The target was a CRM domain-containing protein from Bacillota.

Target sequence: MLNSKQRTILKAKASVLDPVFQIGKNGITDTVLEEIDNALRARELIKVKVLKNCDYTARDIIGAVAEEVGAEPVQAIGNMIVLYRVSDKTGIKHVL

Starting minibinder sequence: PPESEPEKEARRMVRELFMLIPKIEREAGKAGEEELLRRGERLLAEIARFRREHGIPESSKLARVARELRALVEKRRAARRAQ

Structure prediction before any mutation:
């Protein structure tokens, strides 16, 4: 569980990130979740774009994705979601 | 061990529930609400059939979150009748 100071740090770091993936018409598939899981393991903090052709918005989606990959939902702004999960990858420089 | 096909399907249904609930809440009273409520009712029927087919208990996450959607749909249907 993130405290408010940690959330502020993560939002600031996320503001300069490019999205690593896009979620489109097919929504949240198992392939998309696997890619998000891999990205979180590699980077700990990621941004994902939700395309306009998706039936669900970023605000609709962020909770479901975070639950399924065991991540913290950091923010949903516009068509972007930001997720955080600490990684056990050897040698990683932790975001927090 | 690899996830069975019923386990994958249950997970997809839970995912849909988690997305649909906040969407119905956000769209309450707006144009398009009726379509969302029908979508919720169709999902609930699908979940009920799935639970019967695979013996999914009332204590499961699928059943628990489905009850949340059912309560929300019933609340919205009642509110619309009062309009």
């Amino acid at each position: 569980m993130l405290n408010s100071k940690q959330r502020t740090i993560l939002k600031a770091k996320a503001s300069v990130l490019d999205p690593v993936f896009q979620i489109g018409k097919n929504g949240i598939t198992d392939t998309v979740l696997e890619e998000i899981d891999n990205a979180l393991r590699a980077r700990e903090l990621i941004k994902v774009k939700v395309l306009k052709n998706c039936d669900y918005t970023a605000r609709d989606i962020i909770g479901a994705v975070a639950e399924e990959v065991g991540a913290e939902p950091v923010q949903a702004i516009g068509n972007m979601i930001v997720l955080y999960r600490v990684s056990d990858k050897t040698g990683i420089k932790h975001v927090l | 061990p690899p996830e069975s096909e019923p386990e994958k399907e249950a997970r997809r249904m839970v995912r849909e529930l988690f997305m649909l609930i906040p969407k119905i809440e956000r769209e309450a009273g707006k144009a398009g609400e009726e379509e969302l409520l029908r979508r919720g009712e169709r999902l609930l029927a699908e979940i009920a059939r799935f639970r019967r087919e695979h013996g999914i208990p009332e204590s499961s996450k699928l059943a628990r979150v489905a009850r949340e959607l059912r309560a929300l749909v019933e609340k919205r249907r009642a509110a619309r009748r009062a309009q």

All structures and binding outcomes described here were computed predictions, not measurements.

## Variant 1: Glu16 to Phe

Binder Glu16, in helix 1, lay against target Tyr56 and hydrogen-bonded to it. With Phe substituted, predicted affinity went down, and the starting design remained the running best. The variant could not be placed reliably on the target. Phe may have lacked the polar character that suited this spot beside the tyrosine.

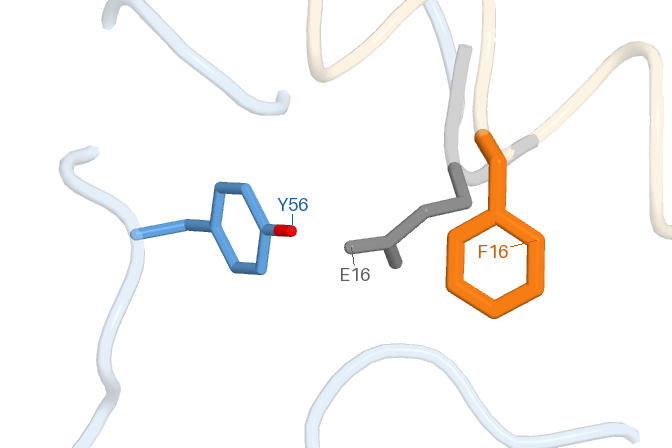
Glu16 to Phe beside target Tyr56, with the old side chain in gray, the new one in orange and the target in blue. Each close-up shows one of several predicted models, with close polar atoms joined by dashes; the text counts only contacts that most of the models share.

## Variant 2: Phe18 to Gln

Binder Phe18, in helix 1, rested on target Ala64 and Glu67. The prediction flagged a gain in affinity for Gln, and this variant became the running best. Gln18 kept the Ala64 contact and added a hydrogen bond to Glu67. An amide probably suited that carboxylate better than a nonpolar ring did.

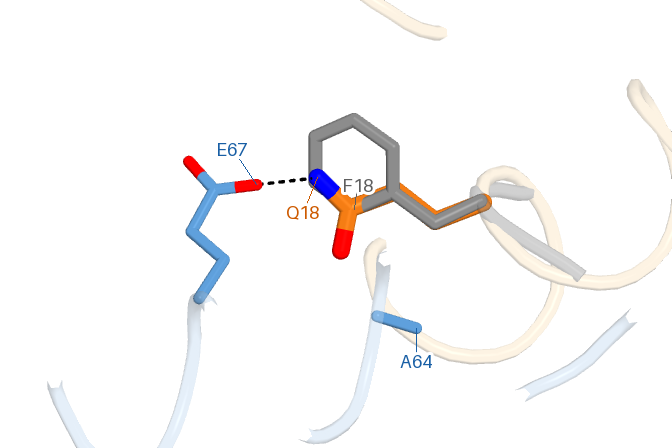
Phe18 to Gln, with target Ala64 and Glu67.

## Variant 3: Met19 to Phe

Binder Met19, in helix 1, sat against target Tyr56 and Ile61. Judged against the running best, Phe weakened predicted binding and was not kept. The ring retained both contacts and reached target Ile28 and Ala64. Binder Arg15 gained contact with target Leu33 and Glu68, while binder Arg12 lost a salt bridge to target Asp30. Accommodating the rigid ring in this design may have cost more than the extra packing returned.

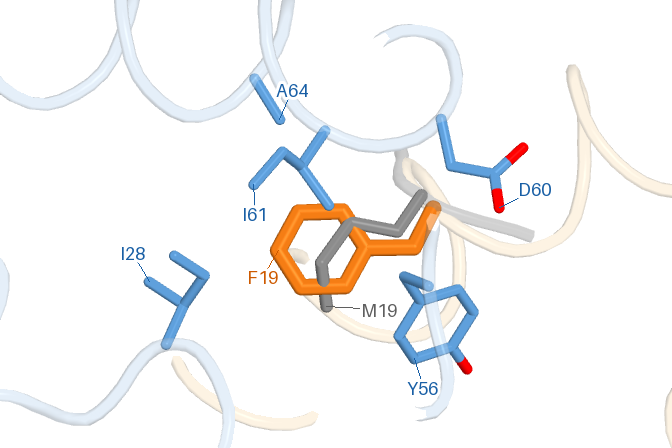
Met19 to Phe, with target Ile28, Tyr56, Ile61 and Ala64.

## Variant 4: Arg11 to Leu

Binder Arg11, in helix 1, formed salt bridges with target Asp30 and Glu68 and lay along the latter. Modelled binding deteriorated with Leu, so Arg stayed. Leu11 only grazed Glu68, and the loss of charge pairing at this acidic patch was the likely cause.

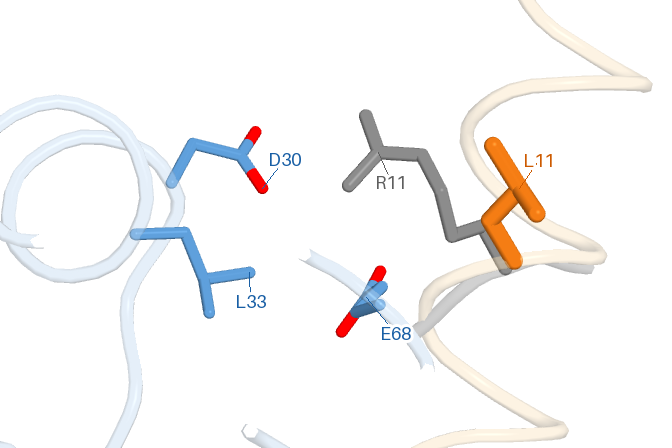
Arg11 to Leu, with target Asp30, Leu33 and Glu68.

## Variant 5: Lys61 to Met

Binder Lys61 reached from helix 3 to form a salt bridge with target Glu67. Computed affinity fell with Met, and the substitution was dropped. Met61 still touched Glu67, which suggested that the positive charge mattered beyond simple contact.

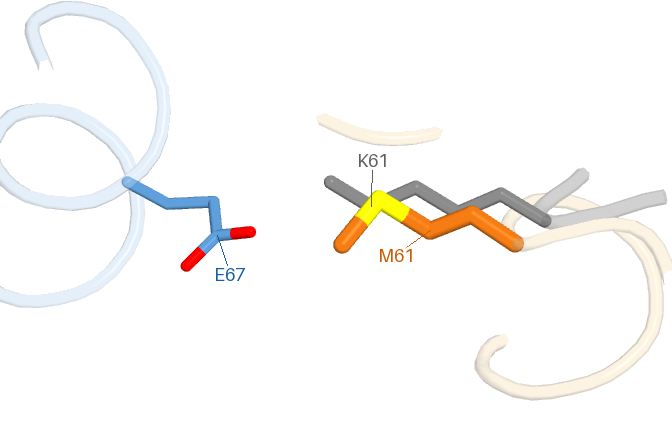
Lys61 to Met, with target Glu67.

## Variant 6: Arg39 to Asn

Binder Arg39, in helix 2, made a salt bridge to target Asp55 and a hydrogen bond to target Tyr56. The prediction signalled little change in affinity for Asn, and the running best stood. Asn39 had no consistent contact with the target, so those interactions appeared dispensable, at least with a polar replacement.

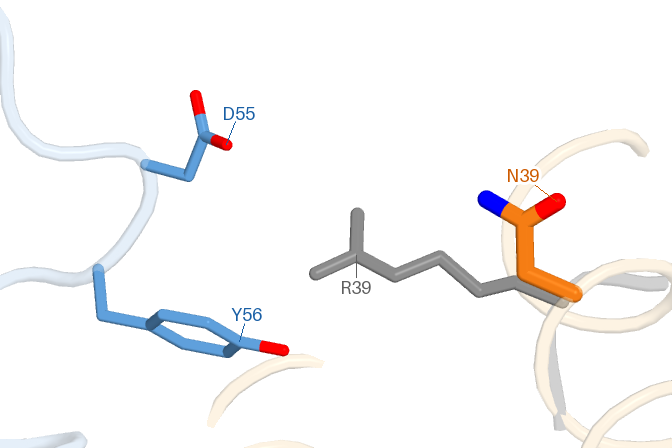
Arg39 to Asn, with target Asp55 and Tyr56.

## Variant 7: Met19 to Ile

Ile replaced binder Met19, which contacted target Tyr56 and Ile61. Relative to the running best, predicted binding was greatly diminished, and Met was retained. No dependable binding geometry emerged. Ile branches close to the backbone and may have lacked the reach or shape for this hydrophobic patch.

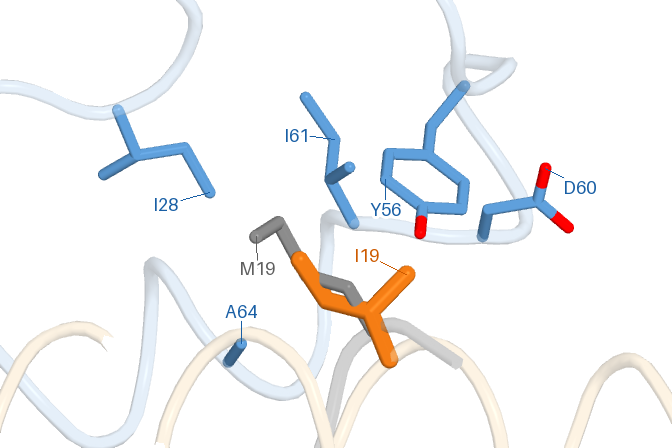
Met19 to Ile, with target Ile28, Tyr56, Ile61 and Ala64.

## Variant 8: Arg26 to Glu

Binder Arg26, in helix 1, formed a salt bridge with target Asp60 but also lay near the like charge of target Arg59. Expected binding deteriorated sharply with Glu, which was discarded. The bound arrangement was uncertain. Reversing the charge probably turned attraction to Asp60 into repulsion, outweighing any benefit near Arg59.

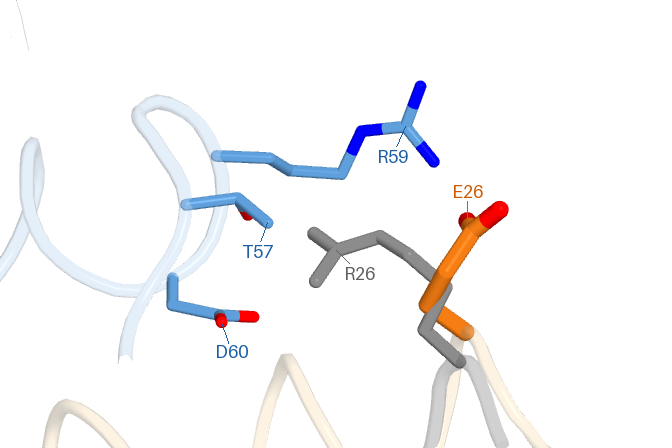
Arg26 to Glu, with target Thr57, Arg59 and Asp60.

## Variant 9: Lys23 to Glu

Binder Lys23, in helix 1, lay against target Tyr56 and Asp60, with a salt bridge to Asp60 and a hydrogen bond to the backbone of target Asp55. Predicted affinity dropped steeply with Glu, leaving the running best unchanged. The variant had no well-defined position on the target. A negative charge beside Asp60 was plausibly repelled.

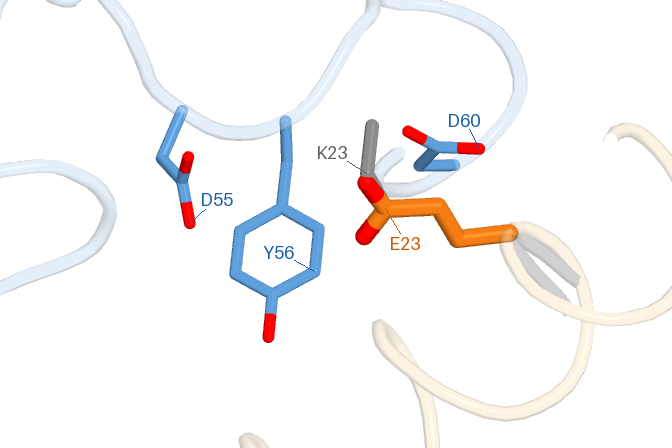
Lys23 to Glu, overlaid on the earlier design's pose, with target Asp55, Tyr56 and Asp60.

## Variant 10: Pro22 to Ala

Binder Pro22 sat within helix 1, against target Asp60. Ala was flagged as a predicted affinity gain and joined Gln18 in the running best. Ala22 kept the Asp60 contact, and binder Arg15 gained packing against target Leu33. Proline interrupts helical hydrogen bonding, so Ala may have steadied the helix while remaining small enough to fit.

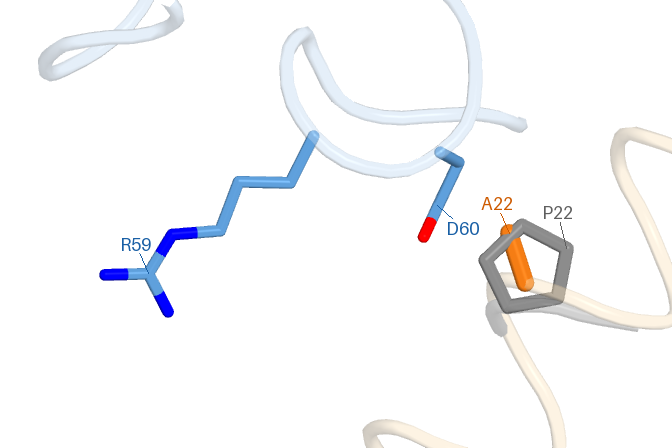
Pro22 to Ala, with target Arg59 and Asp60.

## Variant 11: Lys23 to Asn

In the new running best, binder Lys23 still touched target Tyr56 and paired with target Asp60. Against that design, Asn gave much weaker modelled binding and was not adopted. Asn23 touched both residues, with a backbone hydrogen bond to Asp60 in place of the salt bridge, and binder Arg26 gained contact with target Thr57. These contacts did not explain so large a loss, though the low helix propensity of Asn may have contributed.

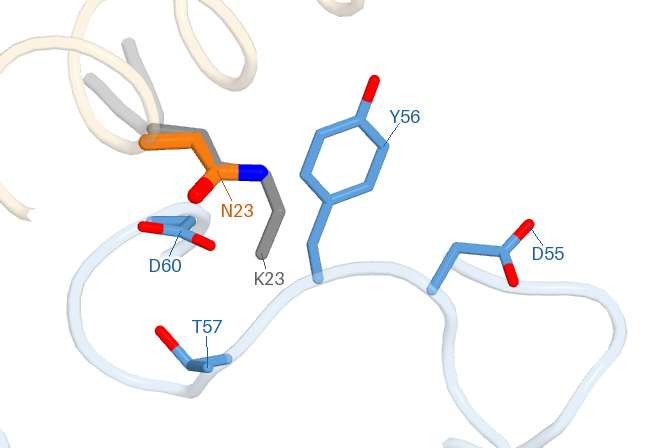
Lys23 to Asn, with target Asp55, Tyr56, Thr57 and Asp60.

## Variant 12: Glu16 to Asp

This substitution shortened binder Glu16, which touched and hydrogen-bonded to target Tyr56. Predicted binding held steady, and Glu stayed. Asp16 only brushed Tyr56, while binder Arg26 gained contact with target Thr57 and binder Lys23 lost its salt bridge to target Asp60. An acidic or polar group at position 16 may have mattered more than the hydrogen bond itself.

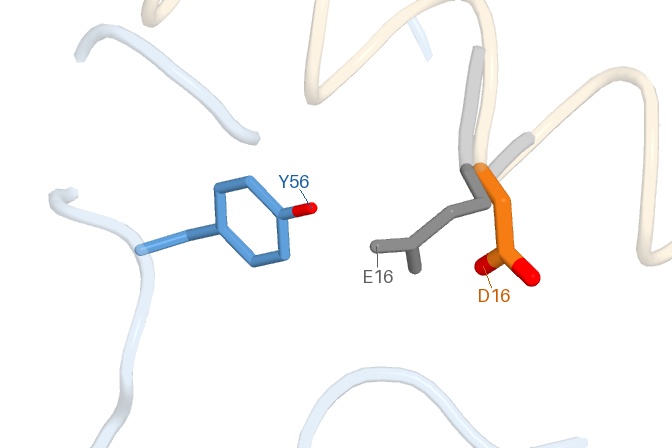
Glu16 to Asp, with target Tyr56.

## Variant 13: Ala22 to Tyr

Binder Ala22 rested against target Asp60. With Tyr in its place, computed affinity went far down, so Ala was kept. The complex could not be modelled with confidence. The ring was probably too large for a position so close to the target helix.

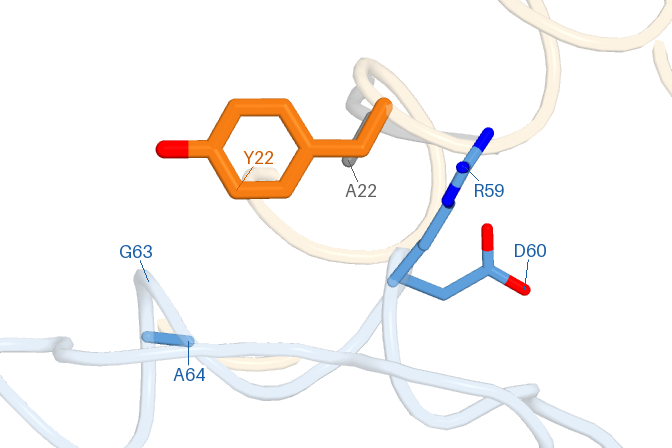
Ala22 to Tyr, with target Arg59, Asp60, Gly63 and Ala64.

## Variant 14: Glu16 to Val

Val replaced binder Glu16, a packing and hydrogen-bonding partner of target Tyr56. The prediction flagged a large affinity loss, and the variant was set aside. Val16 made only marginal contact with Tyr56, but the same had been true of the tolerated Asp. Lost polarity and a branched side chain ill suited to a helix were likelier causes.

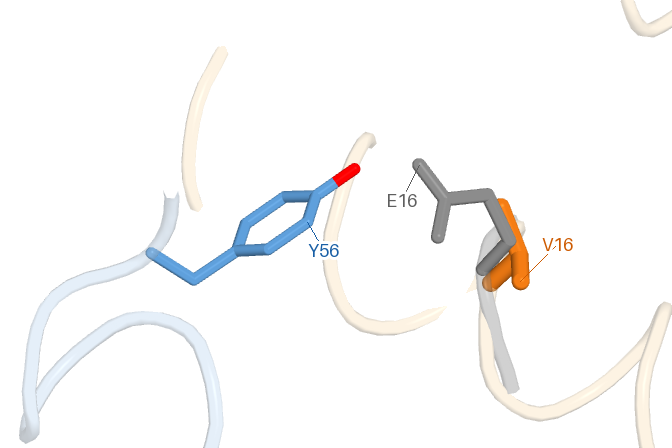
Glu16 to Val, with target Tyr56.

## Variant 15: Lys23 to Leu

Leu took the place of binder Lys23, which leaned on target Tyr56 and formed a salt bridge with target Asp60. Compared with the running best, predicted binding was far weaker, and Leu was dropped. No trustworthy bound structure resulted. Its branched bulk may have fitted poorly where flexible Lys could bend aside.

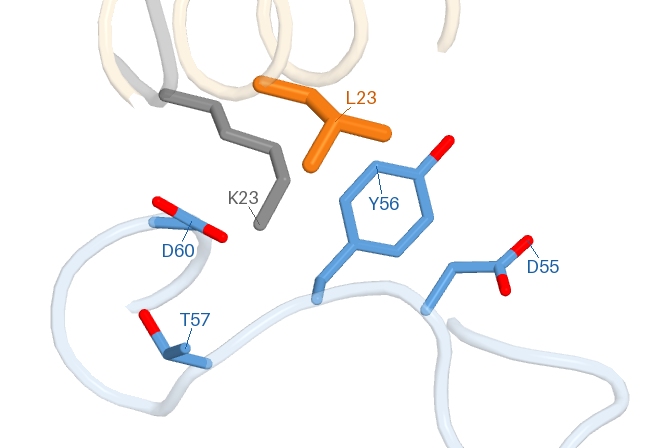
Lys23 to Leu, with target Asp55, Tyr56, Thr57 and Asp60.

## Variant 16: Arg39 to Leu

In the running best, binder Arg39 hydrogen-bonded to target Tyr56. Modelled binding worsened with Leu, and Arg remained. Leu39 made no lasting target contact, binder Arg11 lost its salt bridge to target Asp30, and binder Arg26 came near the like charge of target Arg59. Since Asn had lost contact without penalty, a hydrophobic residue here may have unsettled the interface indirectly.

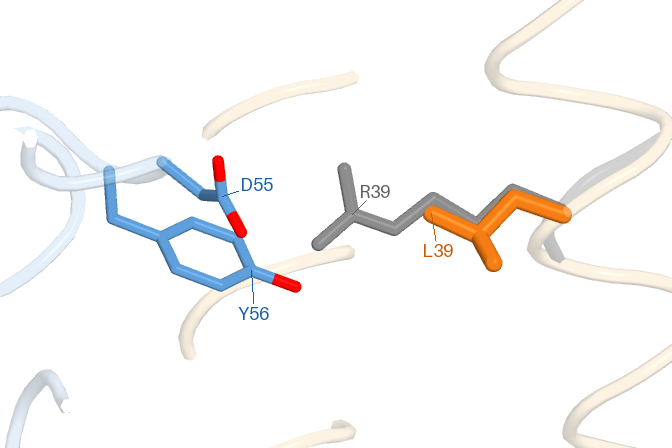
Arg39 to Leu, with target Asp55 and Tyr56.

## Variant 17: Lys23 to Ala

This substitution trimmed binder Lys23, which contacted target Tyr56 and formed a salt bridge with target Asp60. Predicted affinity went up, and Ala23 was carried forward with Gln18 and Ala22. Ala23 touched only Tyr56. Binder Arg26 lost its packing against target Arg59, and binder Arg39 its hydrogen bond to Tyr56. The contacts alone did not explain the gain, but a small, helix-favoring residue may have fitted well enough to make the salt bridge unnecessary.

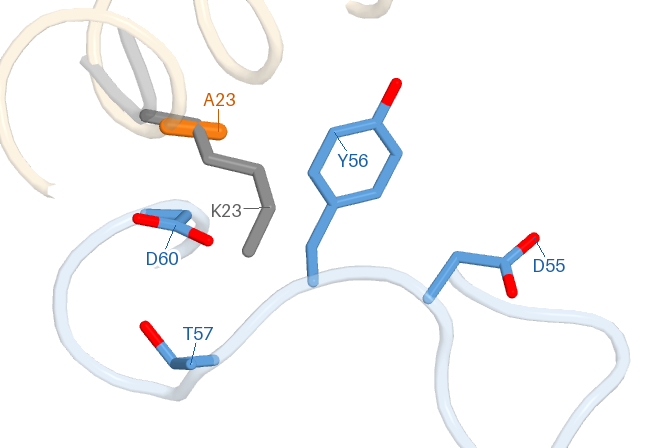
Lys23 to Ala, with target Asp55, Tyr56, Thr57 and Asp60.

## Variant 18: Met19 to Phe

Phe again replaced binder Met19 against target Tyr56 and Ile61, now with binder Ala22 and Ala23 present. The prediction indicated essentially unchanged affinity, and Met stayed. Phe19 kept both contacts and added target Ile28, Ala64 and Val65, while binder Arg39 regained its hydrogen bond to Tyr56. The nearby alanines may have made the ring easier to accommodate than in variant 3.

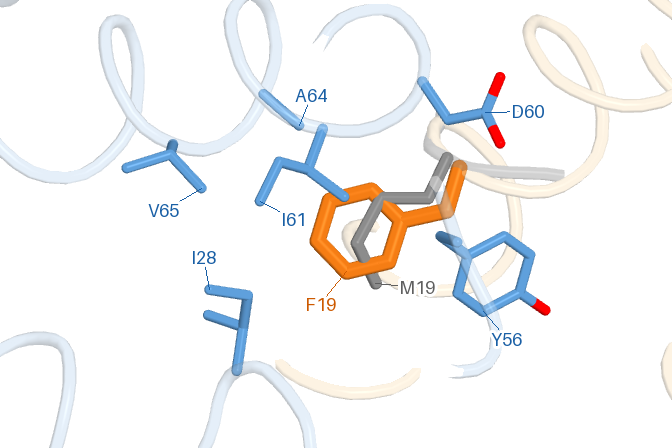
Met19 to Phe, with target Ile28, Tyr56, Ile61, Ala64 and Val65.

## Variant 19: Pro1 to Ser

Binder Pro1, in the N-terminal loop, had no stable contact with the target. Judged against the running best, Ser left predicted binding about the same and was not adopted. Ser1 likewise stayed clear of the target, probably too distant to matter, although binder Arg39 recovered its hydrogen bond to target Tyr56.

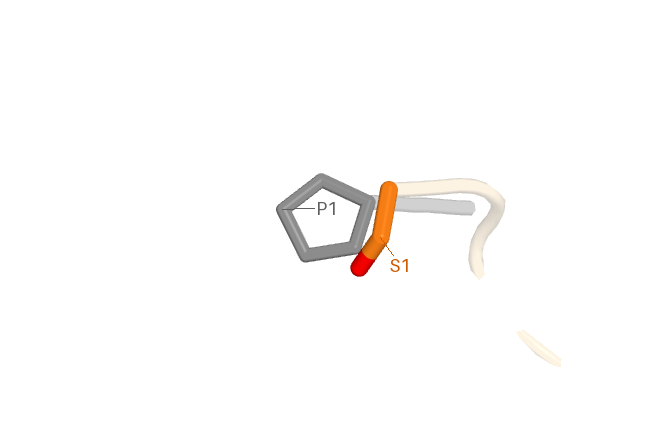
Pro1 to Ser, with no target residue near enough to be drawn.

## The final design and what the target favored

The best design overall was variant 17, which combined Phe18 to Gln, Pro22 to Ala and Lys23 to Ala. Its predicted binding was far better than that of the starting design, and its interface was modelled with confidence.

Final sequence: PPESEPEKEARRMVRELQMLIAAIEREAGKAGEEELLRRGERLLAEIARFRREHGIPESSKLARVARELRALVEKRRAARRAQ

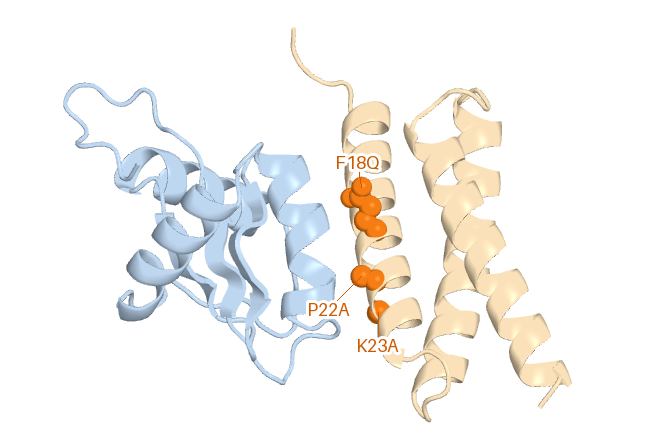
The final complex, with the target in pale blue, the binder in pale orange and the substituted side chains as orange spheres.

The predictions favored an interface carried by binder helix 1, with a hydrophobic center flanked by positive charges. At the center, binder Met19 lay on target Tyr56 and Ile61, and binder Glu16, Leu20 and Ala23 also met Tyr56. Binder Arg11, Arg12 and Arg15 engaged the acidic patch of target Asp30 and Glu68, with Arg15 also hydrogen-bonding to the backbone of target Ile28. Binder Arg26 paired with target Asp60, and binder Gln18 and Lys61 with target Glu67.

On the binder, the predictions favored positive residues at 11, 26 and 61, an acidic residue at 16, a polar hydrogen-bond donor at 18, and Ala at 22 and 23. Met suited position 19, where Phe matched it only once both alanines were present. They disfavored nonpolar replacements at 11, 16, 39 and 61, Ile at 19, a bulky ring at 22, Asn or Leu at 23, and negative charge at 23 or 26, beside target Asp60.